# Editing a nanobody against a YgiT-type zinc finger protein

Target, a bacterial YgiT-type zinc finger domain protein: MQCPVCGGVMEAGKTSLTLERSMERIIVIKNVPALVCKQCGENFIDISVSKQVEKMVISAEKSGIKLGFLEFDQAA

Starting nanobody (VHH): QVQLVESGGGLVQAEGSLRLSCLVSGDPKYIISAGWYRQAPGKQREFVARIEGDGSIYYADSVRGRFTISKDNSKKTLYLQMGSLQPEDTAVYYCRLRTLGDYWGQGTQVTVSS

Modelled complex:
Amino acid sequence: MQCPVCGGVMEAGKTSLTLERSMERIIVIKNVPALVCKQCGENFIDISVSKQVEKMVISAEKSGIKLGFLEFDQAA
Amino acid sequence: QVQLVESGGGLVQAEGSLRLSCLVSGDPKYIISAGWYRQAPGKQREFVARIEGDGSIYYADSVRGRFTISKDNSKKTLYLQMGSLQPEDTAVYYCRLRTLGDYWGQGTQVTVSS
């Protein structure tokens, strides 16, 4: 698949996402599956992975976590 | 419903300066990164600068030391201060906001004359 930024070749890999809301909440999710461009280094998360990330962040917020590190969990 | 509107582009002489602005409307909820990209005629789009959610700032090597990215959360605006401009900086500059979605502005033209 071609990189939408630079047109380079992308490969499957992992990335960490740091999600910030209103300077009050920072949640880092590690080892998120992504396509990573070999040419420019940009990464891209597909829709199903993004939905899972959203679920994890919402769950952390409901548990009262404002600052935290989470490991990506495909099954949850 | 998140929208990005760039402004501040124009024609400037070499060694001049410009400040680009990107107004974010809507509620992005969670921000992963905000940044600037550019595309010159006949070239691929390239990264210029970005701010990560944790506040870390990154620049392309070609602009390091000349460009400064910043943001004003109260105004929901991302800035790119461009100094020591050269003809090679001529491009359409795009604002990008990564959330759980991925948003791009329509671009603003910067033209640097010699």
């Amino acid at each position: 698949m071609q990189c939408p930024v630079c047109g380079g070749v992308m490969e499957a890999g992992k990335t960490s996402l740091t999600l910030e809301r209103s300077m009050e909440r920072i949640i880092v999710i590690k080892n998120v599956p992504a396509l990573v461009c070999k040419q420019c280094g940009e990464n891209f998360i597909d829709i199903s992975v993004s939905k899972q990330v959203e679920k994890m962040v919402i769950s952390a917020e409901k548990s009262g976590i404002k600052l935290g590190f989470l490991e990506f969990d495909q099954a949850a | 419903q998140v929208q990005l509107v760039e402004s501040g582009g124009g024609l400037v002489q070499a060694e001049g300066s410009l400040r680009l602005s990107c107004l974010v409307s809507g509620d992005p909820k969670y921000i992963i990164s905000a940044g600037w990209y550019r595309q010159a005629p006949g070239k691929q789009r390239e990264f210029v600068a970005r701010i990560e959610g944790d506040g870390s700032i990154y620049y392309a090597d070609s602009v390091r030391g000349r460009f400064t990215i910043s943001k004003d959360n109260s105004k929901k605006t991302l800035y790119l201060q461009m100094g020591s401009l050269q003809p090679e900086d001529t491009a359409v500059y795009y604002c990008r906001l990564r959330t759980l979605g991925d948003y791009w502005g329509q671009g603003t033209q910067v033209t640097v004359s010699s």

The site spans the target's strand from Leu17 to Arg21, the neighboring helix bearing Val53, Glu54, Val57 and Glu61, and a patch around Val5, Cys6, Glu42 and Asn43. Residues are numbered sequentially along each chain, not by an antibody scheme.

All structures and outcomes here are model predictions, with no experimental test behind them. Each variant is compared with the template, the best design so far.

## 1. Ile31Leu and Gly53Arg

The binder's Ile31, in CDR1, hydrogen-bonds backbone to backbone with target Glu20, while Gly53, in CDR2, grazes target Thr18, Glu20 and Ile26. Predicted binding is far weaker with these edits. No reliable pose emerges, and neither edit can be singled out.

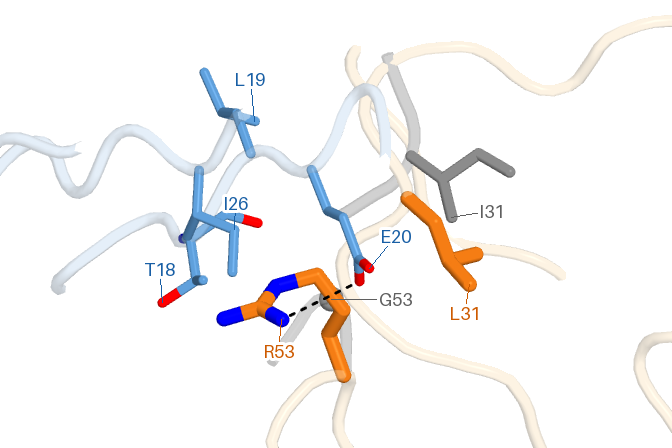
Ile31Leu and Gly53Arg near target Thr18, Leu19, Glu20 and Ile26, with old side chains gray, new ones orange and target residues blue. Here and below, any dashes link polar atoms that lie close in one sampled model; a bond that most other predictions lack is treated as absent in the text.

## 2. Tyr30Leu

Tyr30, in CDR1, lies against target Leu19, Arg21, Val57 and Glu61, and hydrogen-bonds to Glu61. With leucine, predicted affinity falls sharply. The complex cannot be modelled with confidence; leucine probably covers too little of this surface between strand and helix.

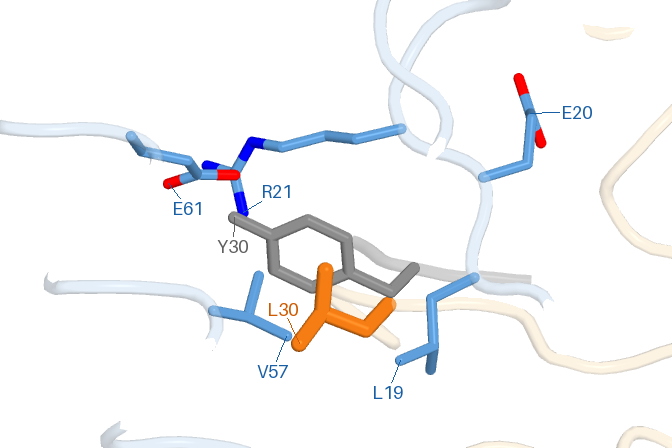
Tyr30Leu with target Leu19, Arg21, Val57 and Glu61.

## 3. Tyr30Trp and Arg96Tyr

Tyr30 again leaves its strand-and-helix site, and CDR3's Arg96, which forms a salt bridge with target Glu42, also changes. Predicted binding is about the same, so the template stays. Trp30 loses the hydrogen bond to Glu61 but extends to target Glu20, Arg25 and Ile27, while Tyr96 makes no lasting contact. A gain and a loss may be cancelling.

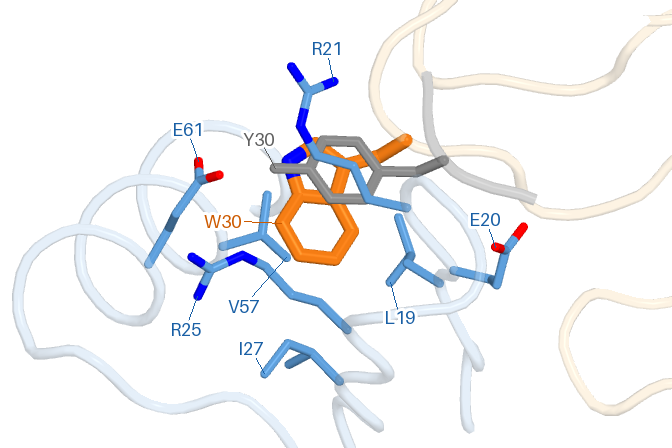
Tyr30Trp with target Leu19, Arg21, Arg25, Ile27, Val57 and Glu61.

## 4. Lys29Gly and Tyr30Trp

The tryptophan edit returns alongside one at CDR1's Lys29, which only brushes target Glu20 and Arg21. Predicted affinity rises, and this pair enters the template. Trp30 makes the same broad contact, and binder Asp27 gains a salt bridge to target Arg21. The larger ring plausibly buries more surface, while glycine may ease the loop's fit or remove a positive charge near Arg21. Their shares cannot be separated.

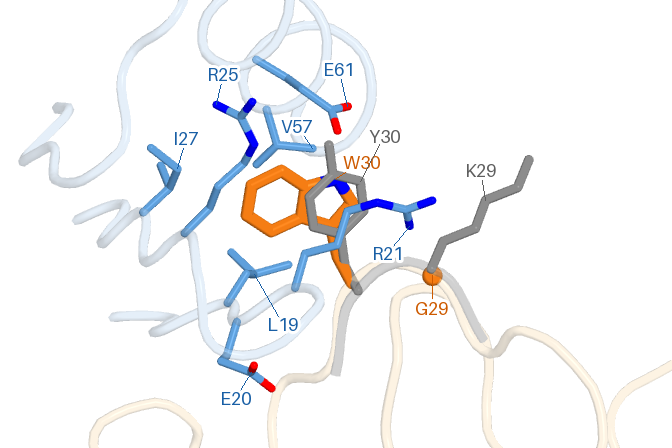
Lys29Gly and Tyr30Trp with target Leu19, Glu20, Arg21, Arg25, Ile27, Val57 and Glu61.

## 5. Ile31His

Ile31 holds target Glu20 through the main chain. Histidine here is computed to be unfavorable. It keeps that bond and adds hydrogen bonding and packing with Glu20, so the contacts do not explain the result.

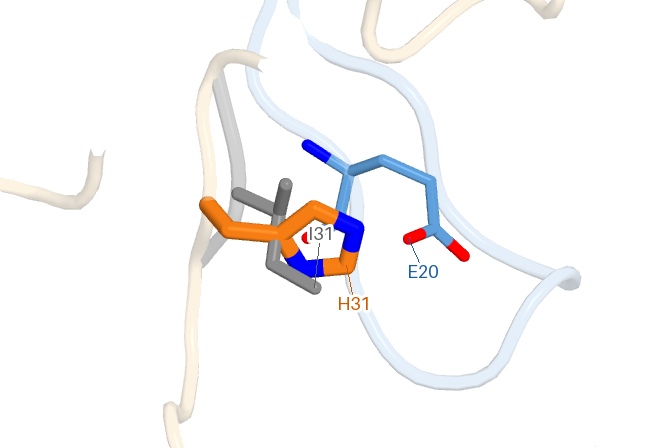
Ile31His beside target Glu20.

## 6. Arg98Thr

CDR3's Arg98 rests against target Asn43 and hydrogen-bonds to its backbone and side chain. Predicted binding is weaker with threonine. Thr98 seems too short to reach, and a new backbone hydrogen bond from binder Leu100 to target Ser50 does not compensate.

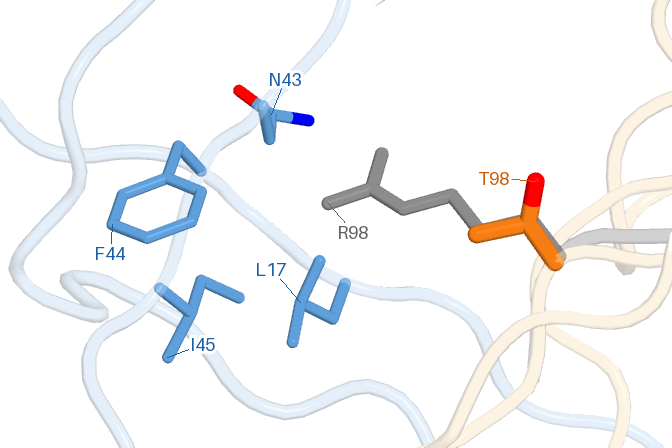
Arg98Thr near target Leu17, Asn43, Phe44 and Ile45.

## 7. Arg96Leu

This edit replaces the CDR3 arginine paired with target Glu42. Predicted affinity falls. Leu96 has no persistent target contact, and binder Arg98 loses packing and a hydrogen bond with target Asn43. Arg96 may therefore both supply charge and help position its neighbor.

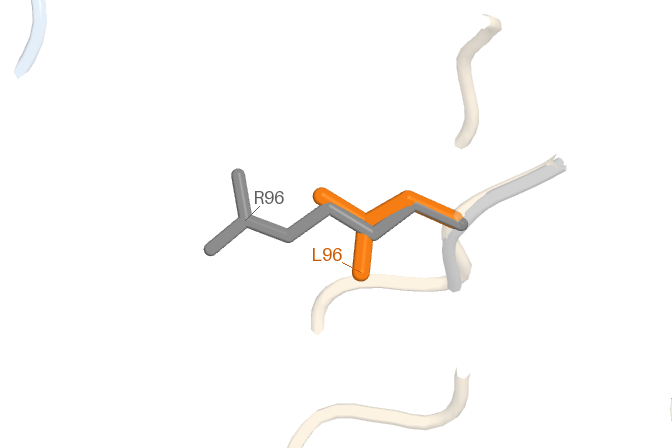
Arg96Leu, with the old binder overlaid on the new pose and no target residue close enough to draw.

## 8. Arg98Ser

Serine now replaces the arginine that grips target Asn43. The edit is computed to be unfavorable. Like threonine, serine loses hold of the target, suggesting that a short hydroxyl side chain cannot replace arginine's reach.

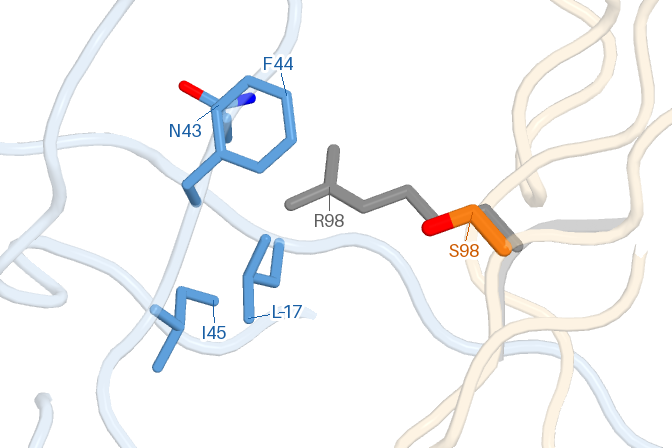
Arg98Ser near target Leu17, Asn43, Phe44 and Ile45.

## 9. Glu52Arg

CDR2's Glu52 has no consistent contact with the target. With the charge reversed, predicted binding is stronger, and Arg52 joins the template. It forms a salt bridge with target Glu42 and a hydrogen bond to the backbone of target Gly41, while binder Tyr58 settles against target Cys40. A long, positive side chain likely suits this acidic patch better than another carboxylate.

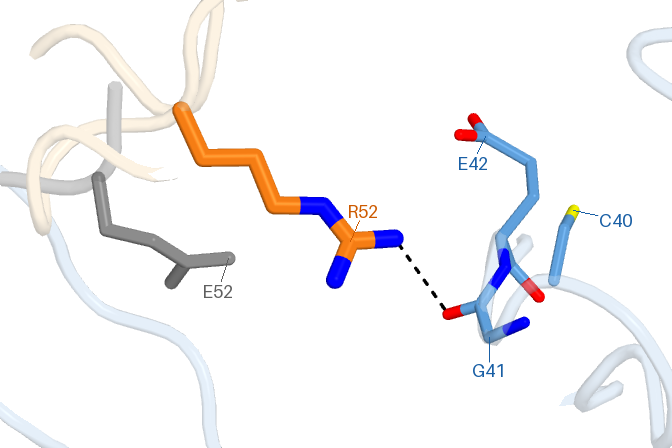
Glu52Arg with target Cys40, Gly41 and Glu42.

## 10. Trp30Ile

Trp30 spreads across target Leu19, Glu20, Arg21, Arg25, Ile27, Val57 and Glu61. Isoleucine brings a large fall in predicted affinity. As with leucine, no dependable pose is found, which suggests the site needs a broad aromatic ring beyond simple hydrophobicity.

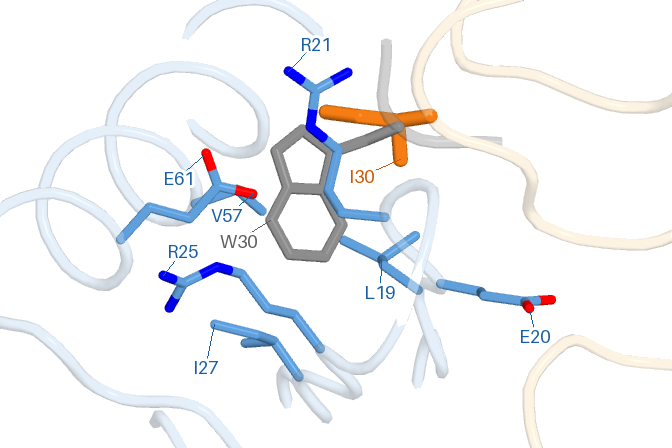
Trp30Ile with target Leu19, Arg21, Arg25, Ile27, Val57 and Glu61.

## 11. Gly29Asn

Binder Gly29 makes only glancing contact with target Glu20 and Arg21. Asparagine is computed to be unfavorable. It gains a hydrogen bond to Arg21, while binder Leu100 loses its backbone bond to target Ser50. Glycine's conformational freedom may matter more here than an added polar contact.

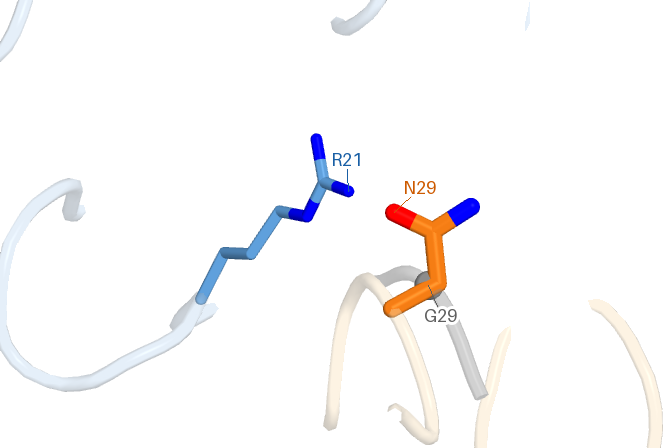
Gly29Asn beside target Arg21.

## 12. Asp27Asn

CDR1's Asp27 forms a salt bridge with target Arg21. Predicted binding weakens with the neutral amide. Asn27 hardly reaches Arg21, and binder Arg52 and Tyr58 lose their contacts with target Gly41 and Cys40, respectively. Because the side chains are similar in size, the missing charge is the likely cause.

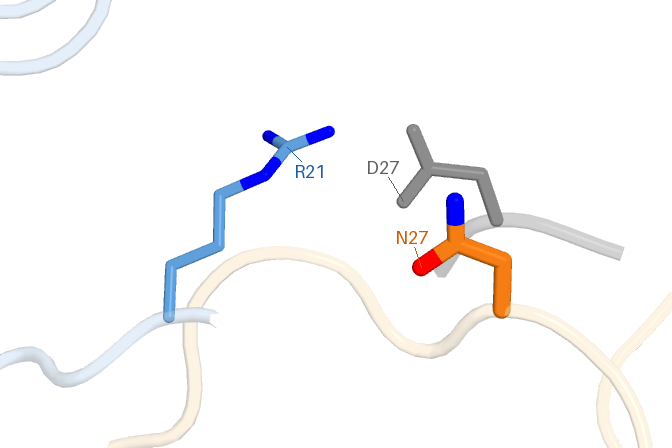
Asp27Asn beside target Arg21.

## 13. Asp27Trp and Gly53Asn

These edits replace the binder's salt-bridge partner for target Arg21 and the CDR2 glycine that skims target Thr18. Predicted affinity falls. Trp27 leans against Arg21 without charge pairing. Asn53 touches Thr18 and hydrogen-bonds to its backbone, while binder Asp54 loses contact with it. The lost salt bridge could account for the result, leaving asparagine's own effect unknown.

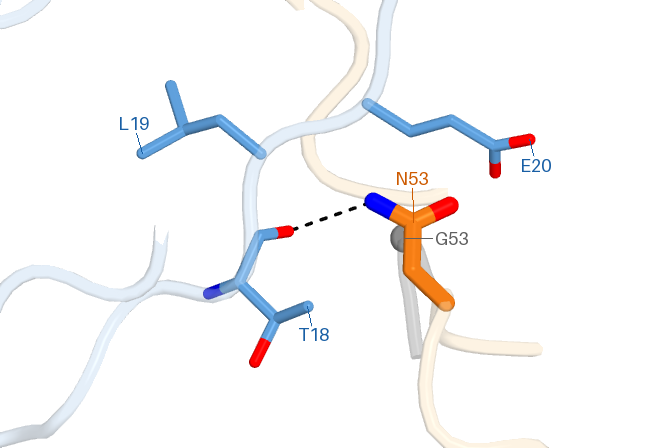
Gly53Asn with target Thr18, Leu19 and Glu20.

## 14. Arg98Thr

This edit is repeated on the Arg52 template, where Arg98 forms a salt bridge with target Glu42 as well as gripping target Asn43. Predicted binding is much weaker. Thr98 holds neither residue, and the penalty may be larger than before because the arginine now does more.

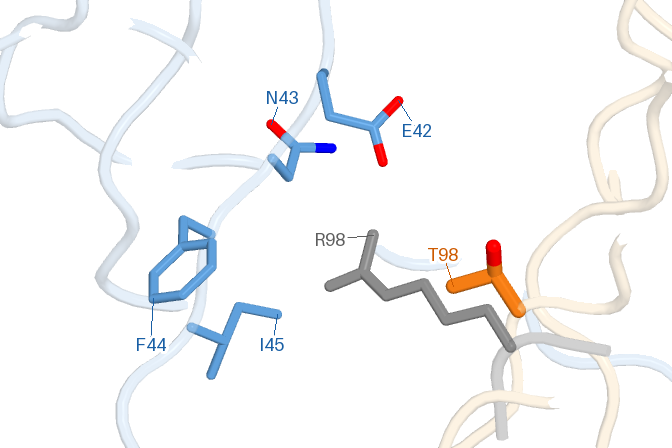
Arg98Thr near target Glu42, Asn43, Phe44 and Ile45.

## 15. Arg52Ala

Binder Arg52 engages target Glu42 and the backbone of Gly41. Trimming it to alanine is computed to be unfavorable. Both interactions disappear, as does the contact of binder Tyr58 with target Cys40. This suggests that arginine contributes directly, beyond displacing the original glutamate.

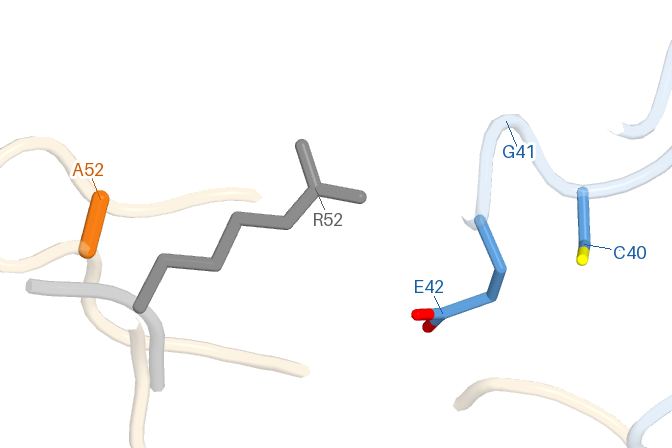
Arg52Ala near target Cys40, Gly41 and Glu42.

## 16. Asp27Tyr

Tyrosine replaces the binder aspartate paired with target Arg21. Predicted affinity falls steeply. Tyr27 hydrogen-bonds to Arg21, and binder framework residues gain contacts, but binder Arg52 and Tyr58 release target Gly41 and Cys40. Lost charge again fits, though it does not explain why this drop is larger.

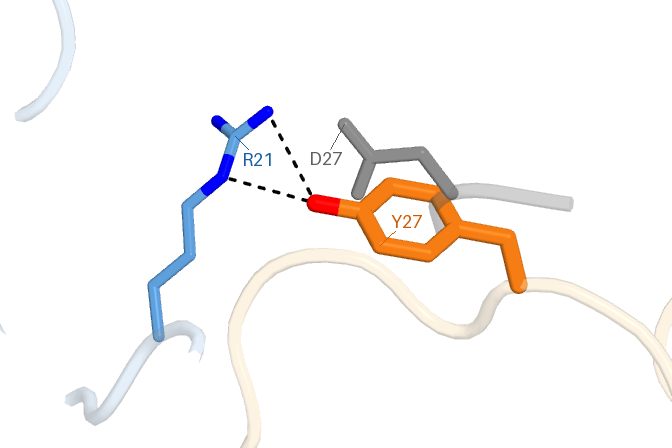
Asp27Tyr beside target Arg21.

## 17. Gly53Ser

Binder Gly53 sits just within reach of target Thr18. Predicted binding is stronger with serine, which is carried forward. Ser53 nestles against target Thr18 and Glu20 and hydrogen-bonds to Glu20. Its small polar side chain probably fills a gap beside the strand without crowding it.

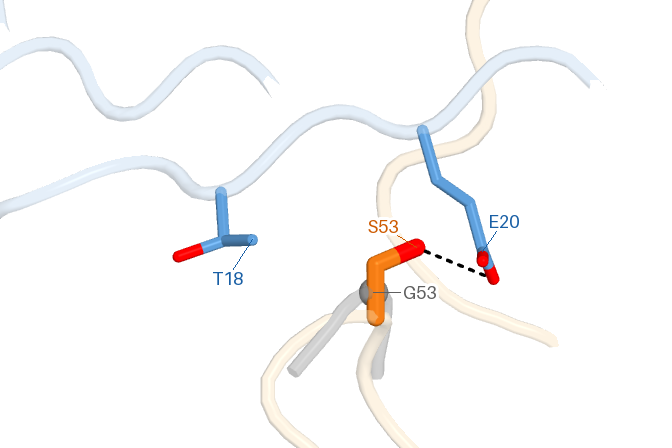
Gly53Ser with target Thr18 and Glu20.

## The final design

The best design is variant 17, carrying Lys29Gly, Tyr30Trp, Glu52Arg and Gly53Ser. Its interface is modelled with confidence, and its predicted binding is far stronger than that of the starting nanobody.

Final sequence: QVQLVESGGGLVQAEGSLRLSCLVSGDPGWIISAGWYRQAPGKQREFVARIRSDGSIYYADSVRGRFTISKDNSKKTLYLQMGSLQPEDTAVYYCRLRTLGDYWGQGTQVTVSS

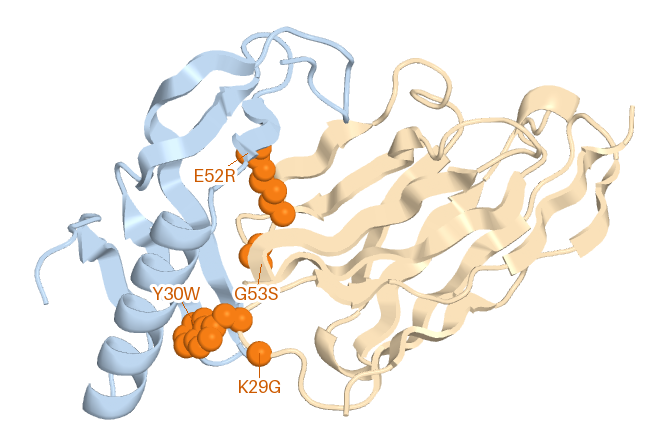
The final complex, with the target pale blue, the binder pale orange and side chains that differ from the start shown as orange spheres.

## What the target wants

The predictions favor a large aromatic at binder position 30, spanning target Leu19, Arg21 and the helix at Val57. Tryptophan, alongside Gly29, does best. A negative charge at binder position 27 suits target Arg21, and a small serine at binder position 53 suits target Thr18 and Glu20. Binder Ile31 keeps the backbone pairing with Glu20.

Around target Gly41, Glu42 and Asn43, the predictions favor long, positive side chains, supplied by binder Arg52 and Arg98. Arg96 is also worth keeping, although it is not among the final direct contacts. Binder Leu100 and Tyr58, never edited, cover the target helix and the Val5, Cys6 and Cys40 patch, respectively.

The predictions disfavor leucine or isoleucine at binder position 30, neutral replacements for Asp27, and shorter, uncharged replacements for these arginines. His31 and Asn29 are also disfavored despite their added hydrogen bonds, so an extra contact alone does not guarantee stronger predicted binding.